Target, an ATPase from Cyanophyceae (possibly a single domain of it): MDVNEVLQFVDRLVFEQTGKHLDDVQKAIVEGTWQRQTYDNIAHECHVNKNYASDVGAELWQLLSQALGEDIKKTNFRSTLERVYIESSCLSRLSKLF

Starting antibody Fv: VH: QVQLVQSGAEVKKPGASVKVSCKASGYFIFTSPFHWVRQAPGQGLEYMGWIRLLNGKTNYAQKFQGRVTMTRDTSISTVYMEVRRLRSDDTAVYYCATGGNFLKVWGQGTLVTVSS VL: DIVMTQSPSSLSASVGDRVTITCRASQNINDRLHWYQHEPGKAPKLLIYAADRLEGGVTSRFSGSGSGTDFTLTISTLQPEDFATYYCLQSYSSISTFGGGTKVDIK

The site spans helical surfaces of the target and the loops at Gly19–Lys20 and Gly69–Glu70. Heavy CDR1 reaches from target Arg12 and Glu16 to the helix carrying Leu91 and Ser92, while heavy CDR2 lies by Leu68 and Glu87. Heavy CDR3 and the light chain meet the stretch from Phe15 to Lys20.

Antibody residues are labelled heavy or light, all others belong to the target, and numbering runs sequentially along each chain. The structures and binding effects described here are computed predictions, not experimental results. Each candidate is made from and compared with the parent sequence, meaning the best design up to that point.

The first candidate is heavy Leu54Arg, in CDR2, where the leucine rests against target Glu87. Predicted affinity holds about level, and the substitution is not kept. The arginine forms salt bridges with Glu70 and Glu87 and a hydrogen bond to the Leu68 backbone, but it also comes close to Arg83. Repulsion and the cost of stripping water from charged groups may cancel the gains.

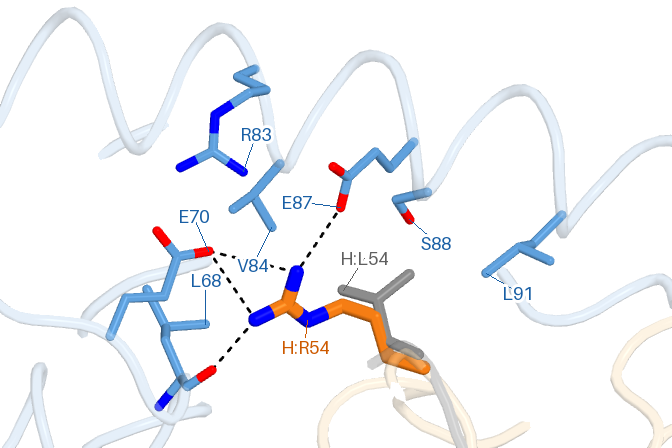
Heavy Leu54Arg near target Leu68, Glu70, Arg83 and Glu87, with the old side chain gray, the new one orange and target residues blue. Dashes in these pictures mark polar contacts in a single prediction; the text counts only contacts that most of the models share.

Light Arg32Lys changes a CDR1 residue that lies against target Thr18. Predicted affinity falls sharply. Lysine keeps the positive charge but only grazes Thr18, which suggests that the position depends on arginine's reach and flat guanidinium group more than on charge alone.

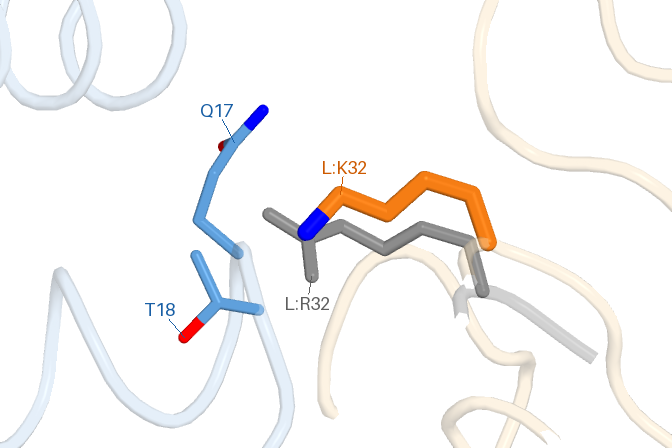
Light Arg32Lys beside target Gln17 and Thr18.

In CDR3, heavy Gly99Leu puts a side chain on a residue that only brushes target Glu16. The result is a fall in predicted affinity. Leucine gets no better hold on Glu16, and heavy Ile29 loses its own packing there, so the added bulk probably disturbs the neighbouring loop for no return.

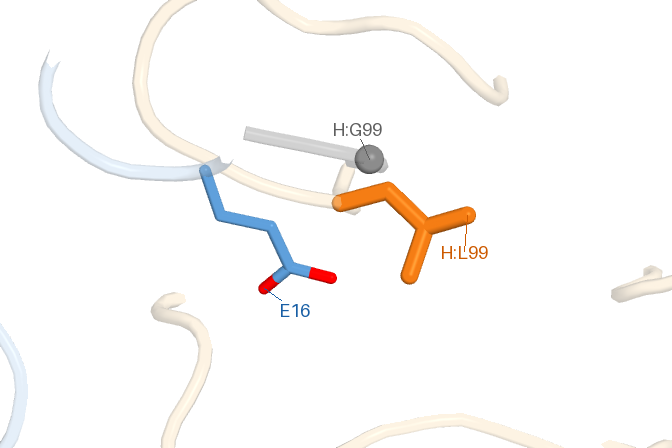
Heavy Gly99Leu beside target Glu16.

Heavy Arg52Asp reverses a charge in CDR2, where the arginine hydrogen-bonds to the backbone of target Gln66 and Ala67 and leans on Leu68. Predicted affinity falls steeply. The complex cannot be modelled reliably, so the new contacts are unknown. A short, negative side chain is plausibly a poor partner for backbone carbonyls and a nonpolar leucine.

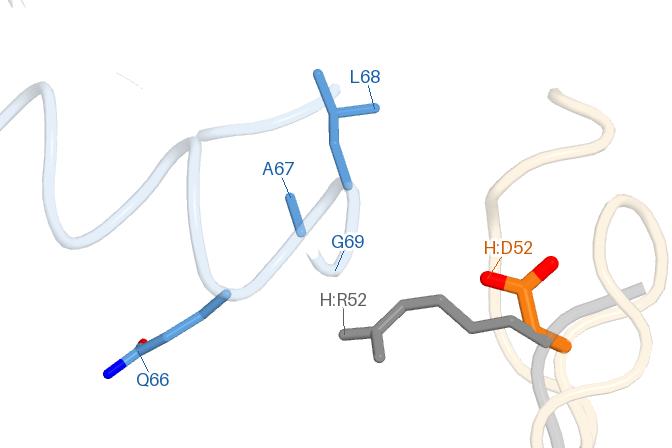
Heavy Arg52Asp with target Gln66, Ala67 and Leu68.

Heavy Phe30Gly removes a CDR1 ring that sits against target Leu91, Ser92 and Ser95. Predicted affinity rises, and this candidate becomes the parent sequence. The glycine backbone hydrogen-bonds to Ser88 and Ser92, and the backbone of heavy Phe28 also bonds to Ser92. Losing the ring seems to let the main chain settle against the serines of this helix.

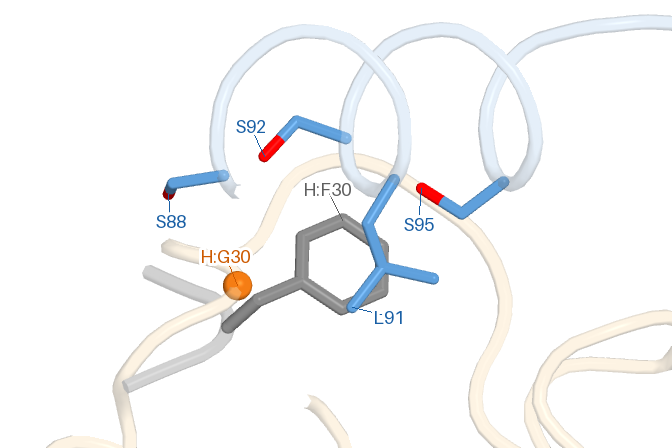
Heavy Phe30Gly with target Ser88, Leu91, Ser92 and Ser95.

Heavy Phe102Arg replaces the CDR3 ring that covers target Phe15, Glu16 and Gly19. A large fall in predicted affinity follows. No dependable binding geometry emerges, but a flexible, charged side chain is probably a poor stand-in for a flat hydrophobic one against Phe15 and the exposed backbone at Gly19.

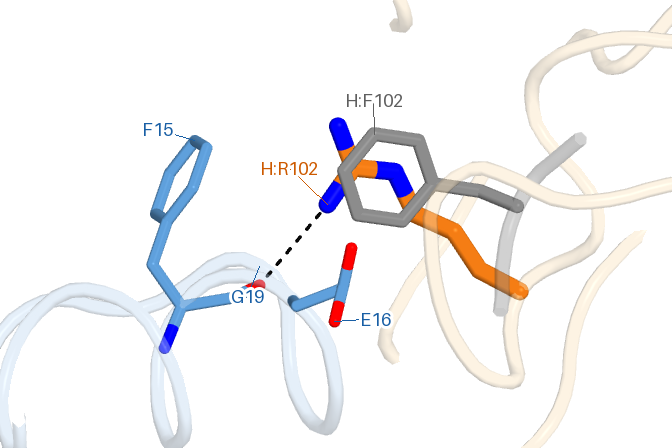
Heavy Phe102Arg with target Phe15, Glu16 and Gly19.

The next candidate is heavy Tyr27Phe + light Tyr49Pro. In the current parent sequence, the heavy CDR1 tyrosine rests on target Lys96, and the light framework tyrosine on Phe15 and Gly19. Predicted affinity falls a long way. Neither new residue keeps a consistent contact with the target. Proline removes an aromatic surface and may distort the backbone leading into light CDR2, though its effect cannot be separated from that of the lost hydroxyl at heavy position 27.

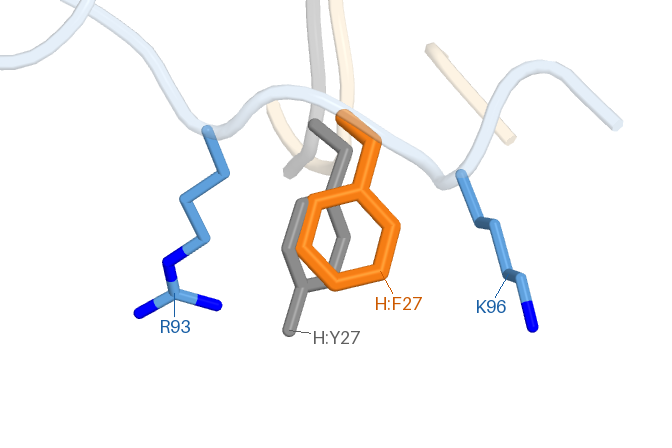
Heavy Tyr27Phe with target Arg93 and Lys96.

Heavy Tyr27Asp + light Arg53Glu brings in acidic side chains. The tyrosine touches target Lys96, while the arginine, in light CDR2, lies along Lys20 and hydrogen-bonds to the Gly19 backbone. Predicted affinity is essentially unchanged, so the parent sequence stays. Heavy Asp27 makes a salt bridge with Arg12, as does light Glu53 with Lys20. These ion pairs may only repay the contacts given up, or one substitution may offset the other.

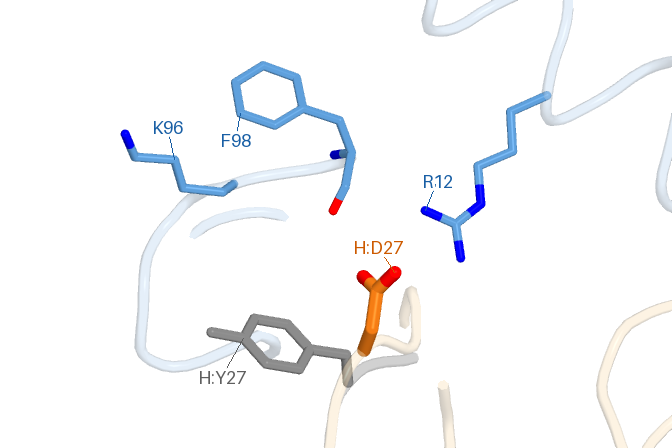
Heavy Tyr27Asp with target Arg12, Lys96 and Phe98.

Heavy Arg52Leu exchanges the CDR2 arginine, still bonded to the backbone of target Gln66 and Ala67, for a nonpolar residue. This brings a rise in predicted affinity, and the substitution joins heavy Phe30Gly in the parent sequence. The leucine nestles against Leu68. Heavy Thr31 gains contact with Phe9 and heavy Asn55 bonds to the Leu68 backbone, although heavy Ile29 leaves Glu16. Hydrophobic packing appears to suit this spot better than the arginine's hydrogen bonds.

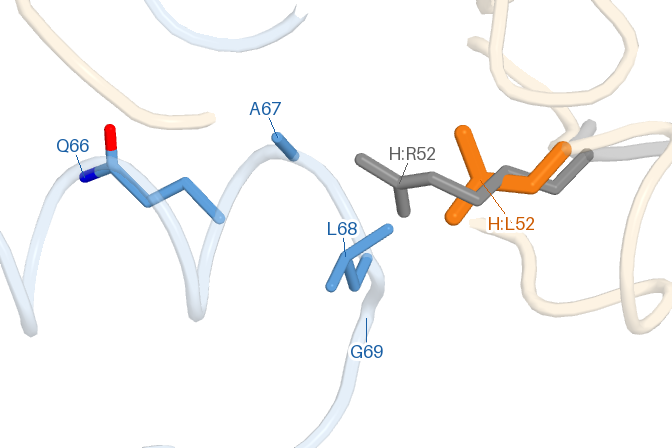
Heavy Arg52Leu with target Gln66, Ala67 and Leu68.

Heavy Gly26Asp + heavy Gly100Val alters glycines in CDR1 and CDR3 that lightly touch target Ser95 and Glu16, respectively. Predicted affinity falls sharply. The placement of the antibody is too uncertain to read contacts from. Either loop may need the small size or backbone freedom of glycine, and this candidate does not show which.

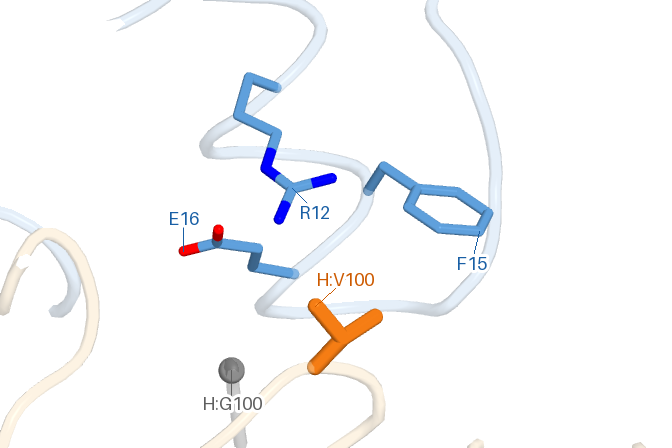
Heavy Gly100Val with target Arg12, Phe15 and Glu16.

Heavy Gly30Leu + heavy Leu52Arg changes the glycine whose backbone bonds to target Ser92 and the leucine that meets Leu68. The fall in predicted affinity is large. Heavy Leu30 rests on Ser88 without that hydrogen bond, and heavy Arg52 returns to the backbone of Gln66 and Ala67. Heavy Thr31 loses Phe9 and Leu13, and heavy Leu54 loses Glu87. Given the earlier single substitutions at these positions, both changes probably contribute.

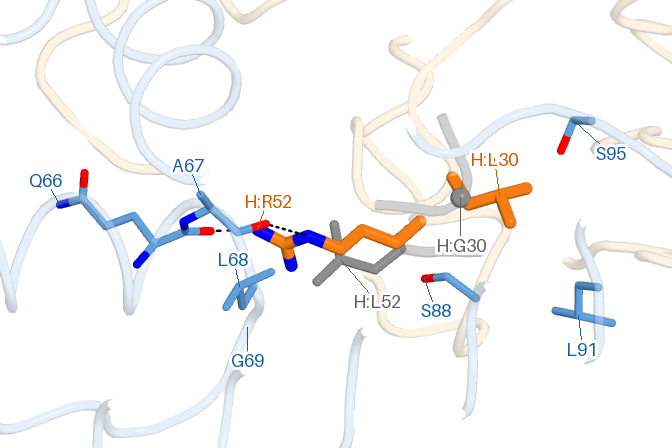
Heavy Gly30Leu + heavy Leu52Arg with target Gln66, Ala67, Leu68 and Ser88.

Light Ser91His enlarges a CDR3 residue in marginal contact with target Gln17. Predicted affinity falls. Histidine engages Gln17 no more closely. Heavy Phe102 picks up Thr18, but heavy Asn101 stops packing against Gln17 and light Arg53 moves off Lys20. The ring seems to displace its neighbours without adding a useful contact of its own.

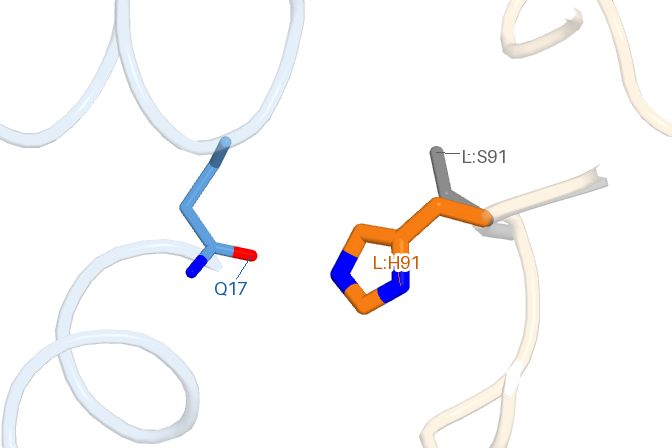
Light Ser91His beside target Gln17.

Heavy Leu52Ile swaps the CDR2 leucine that meets target Leu68 for its isomer. With this change, predicted affinity falls. Isoleucine still reaches Leu68, but the surroundings shift: heavy Thr31 loses Phe9 and heavy framework Thr74 loses Leu91, while heavy Tyr27, Ile29 and Leu53 gain contacts with target Arg12, Glu16 and Leu91, respectively. These trades do not clearly explain the result. Branching nearer the backbone may fit less comfortably.

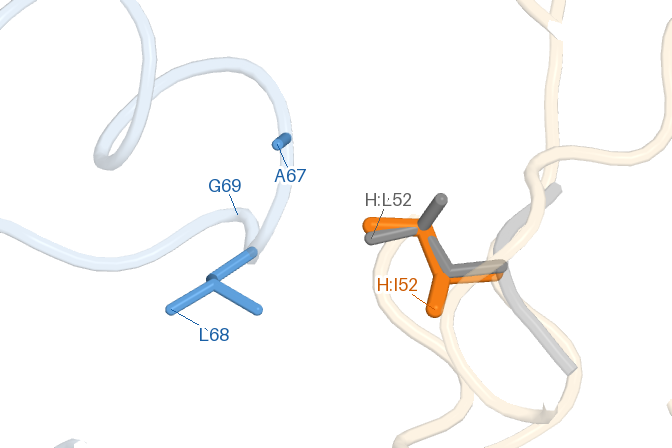
Heavy Leu52Ile with target Ala67, Leu68 and Gly69.

Heavy Gly100Gln changes only a CDR3 glycine that skims target Glu16. Predicted affinity falls steeply. Glutamine makes just glancing contact with Arg12 and Glu16, while the adjacent heavy Asn101 loses its main-chain hydrogen bond with Glu16 and its hold on Gln17. A side chain here likely pushes the loop out of position, which would also fit the earlier candidate containing heavy Gly100Val.

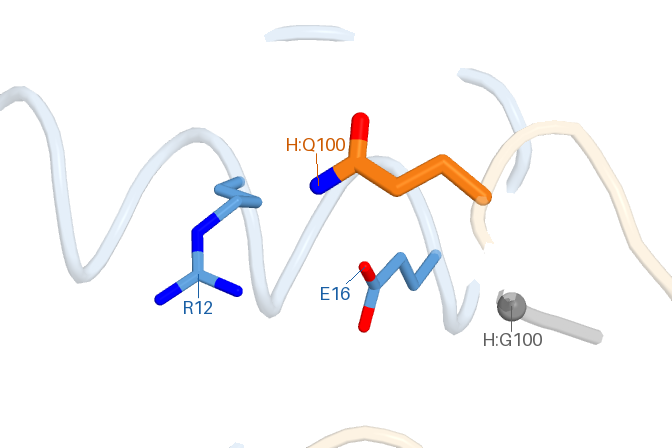
Heavy Gly100Gln with target Arg12 and Glu16, the old binder superimposed on the new pose.

Heavy Ser32Phe + light Asp31Val makes a residue in each CDR1 hydrophobic. The serine hydrogen-bonds to target Glu16, and the aspartate forms a salt bridge with Lys20. Predicted affinity falls far below that of the parent sequence. Heavy Phe32 presses on Glu16, light Val31 scarcely reaches Lys20, heavy Thr31 loses Phe9, and heavy Phe102 loses Phe15 and Gly19. Crowding by the new ring is a plausible cause, although the substitutions are not tested separately.

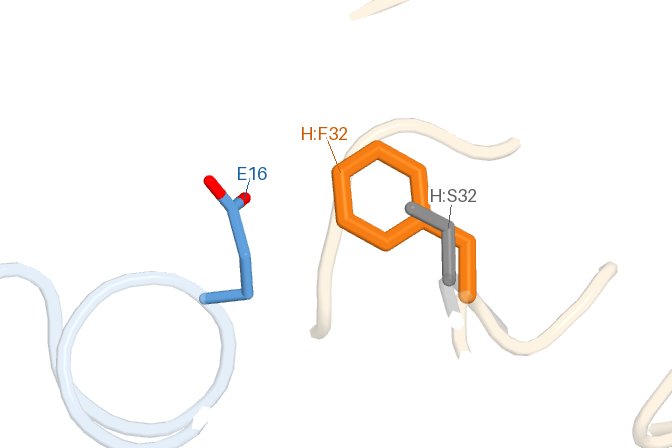
Heavy Ser32Phe beside target Glu16.

Heavy Pro33Lys + heavy Leu54Arg replaces a CDR1 proline that grazes target Glu16 and the CDR2 leucine, which now lies against Glu87, Ser88 and Leu91. Predicted affinity rises, and both substitutions enter the parent sequence. Heavy Arg54 again pairs with Glu70 and Glu87 and bonds to the Leu68 backbone, still close to Arg83, and it now also packs against Val84 and Leu91. Heavy Lys33 only brushes Gln17 and Gln66. Heavy Asn101 gains a hydrogen bond to the Gln17 backbone, while heavy Ser32 loses its bond to Glu16. Since heavy Leu54Arg alone is neutral in the starting design, the gain could come from the lysine, the combination or a better setting for the arginine in this parent sequence.

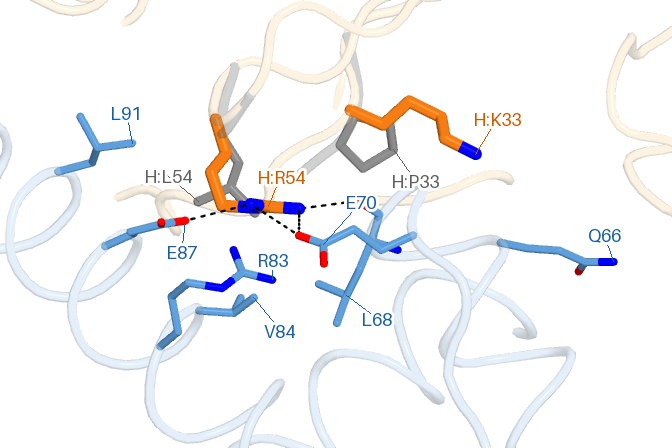
Heavy Pro33Lys + heavy Leu54Arg with target Gln66, Leu68, Glu70, Val84, Glu87 and Leu91.

Light Asp31Gly removes the CDR1 carboxylate that pairs with target Lys20. Predicted affinity hardly moves, and the parent sequence is retained. Glycine has no lasting contact with the target, but light Arg32 is no longer near the like charge of Lys20. That relief may balance the lost salt bridge, or the bridge may be worth little.

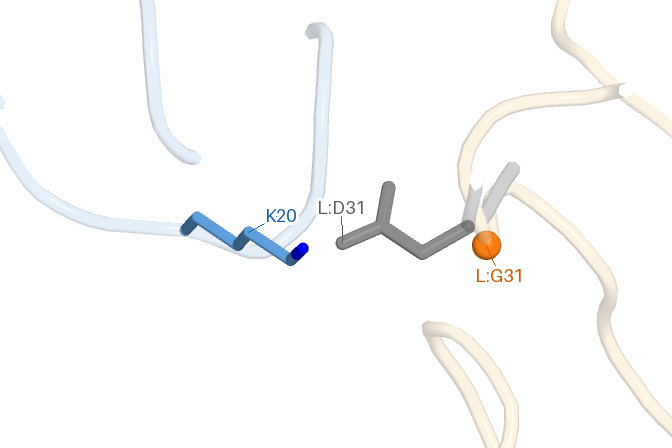
Light Asp31Gly beside target Lys20.

Light Ala50Tyr places a ring in CDR2, where the alanine just reaches target Thr18 and Gly19. Predicted affinity falls by a wide margin. Tyrosine covers both residues and hydrogen-bonds to the Gln17 backbone, but packing is lost between heavy Thr31 and Leu13, heavy Asn101 and Gln17, and heavy Phe102 and Glu16. The ring probably acts as a wedge, making local contacts at the heavy chain's expense.

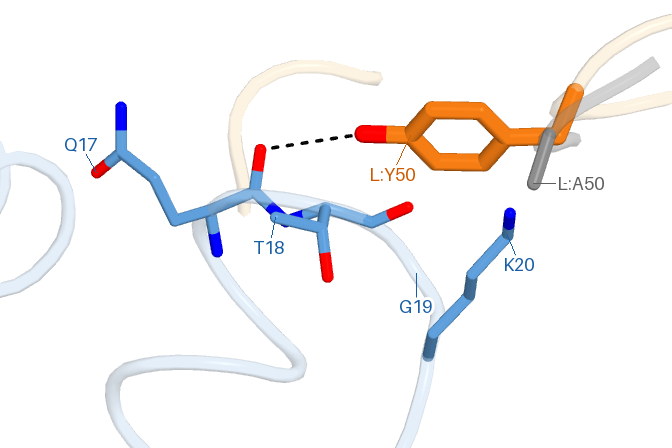
Light Ala50Tyr with target Gln17, Thr18, Gly19 and Lys20.

The best design overall carries heavy Phe30Gly + heavy Pro33Lys + heavy Arg52Leu + heavy Leu54Arg. Its predicted affinity is far above that of the starting antibody, and its interface is modelled with confidence.

Final antibody Fv: VH: QVQLVQSGAEVKKPGASVKVSCKASGYFIGTSKFHWVRQAPGQGLEYMGWILLRNGKTNYAQKFQGRVTMTRDTSISTVYMEVRRLRSDDTAVYYCATGGNFLKVWGQGTLVTVSS VL: DIVMTQSPSSLSASVGDRVTITCRASQNINDRLHWYQHEPGKAPKLLIYAADRLEGGVTSRFSGSGSGTDFTLTISTLQPEDFATYYCLQSYSSISTFGGGTKVDIK

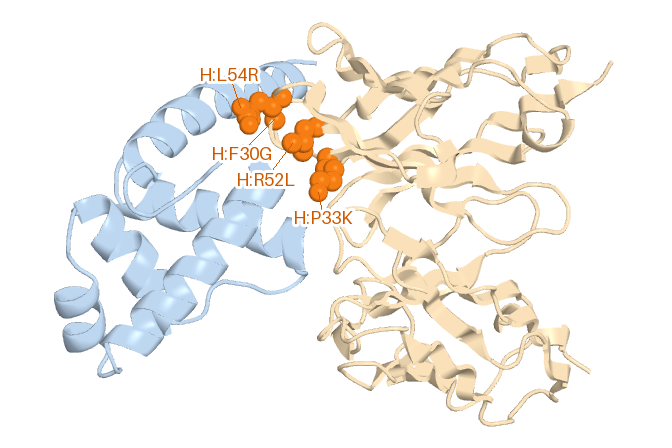
The final complex, with the target pale blue, the antibody pale orange and side chains that differ from the start as orange spheres.

Against this target, the predictions favor close backbone approach and well-fitted packing. Glycine at heavy position 30 lets the main chain bond to target Ser92, while heavy Thr31 sits against Phe9, Leu13 and Leu68. Heavy position 52 prefers leucine against Leu68, with isoleucine and arginine less favorable and aspartate much less so. Heavy Arg54 complements Glu70 and Glu87, though a predicted gain appears only alongside heavy Lys33 in the improved parent sequence.

Along target Phe15 to Lys20, the predictions favor keeping the ring of heavy Phe102, the reach of light Arg32 and, less certainly, the ring of light Tyr49. They also favor small residues nearby: glycine at heavy positions 99 and 100, next to the backbone bond between heavy Asn101 and Glu16, along with light Ala50, light Ser91 and probably heavy Ser32. Extra bulk at these positions is best avoided, even when it makes new contacts. Adding or removing salt bridges to Arg12 or Lys20 does not reliably shift predicted affinity, so a new contact should be weighed against what it displaces.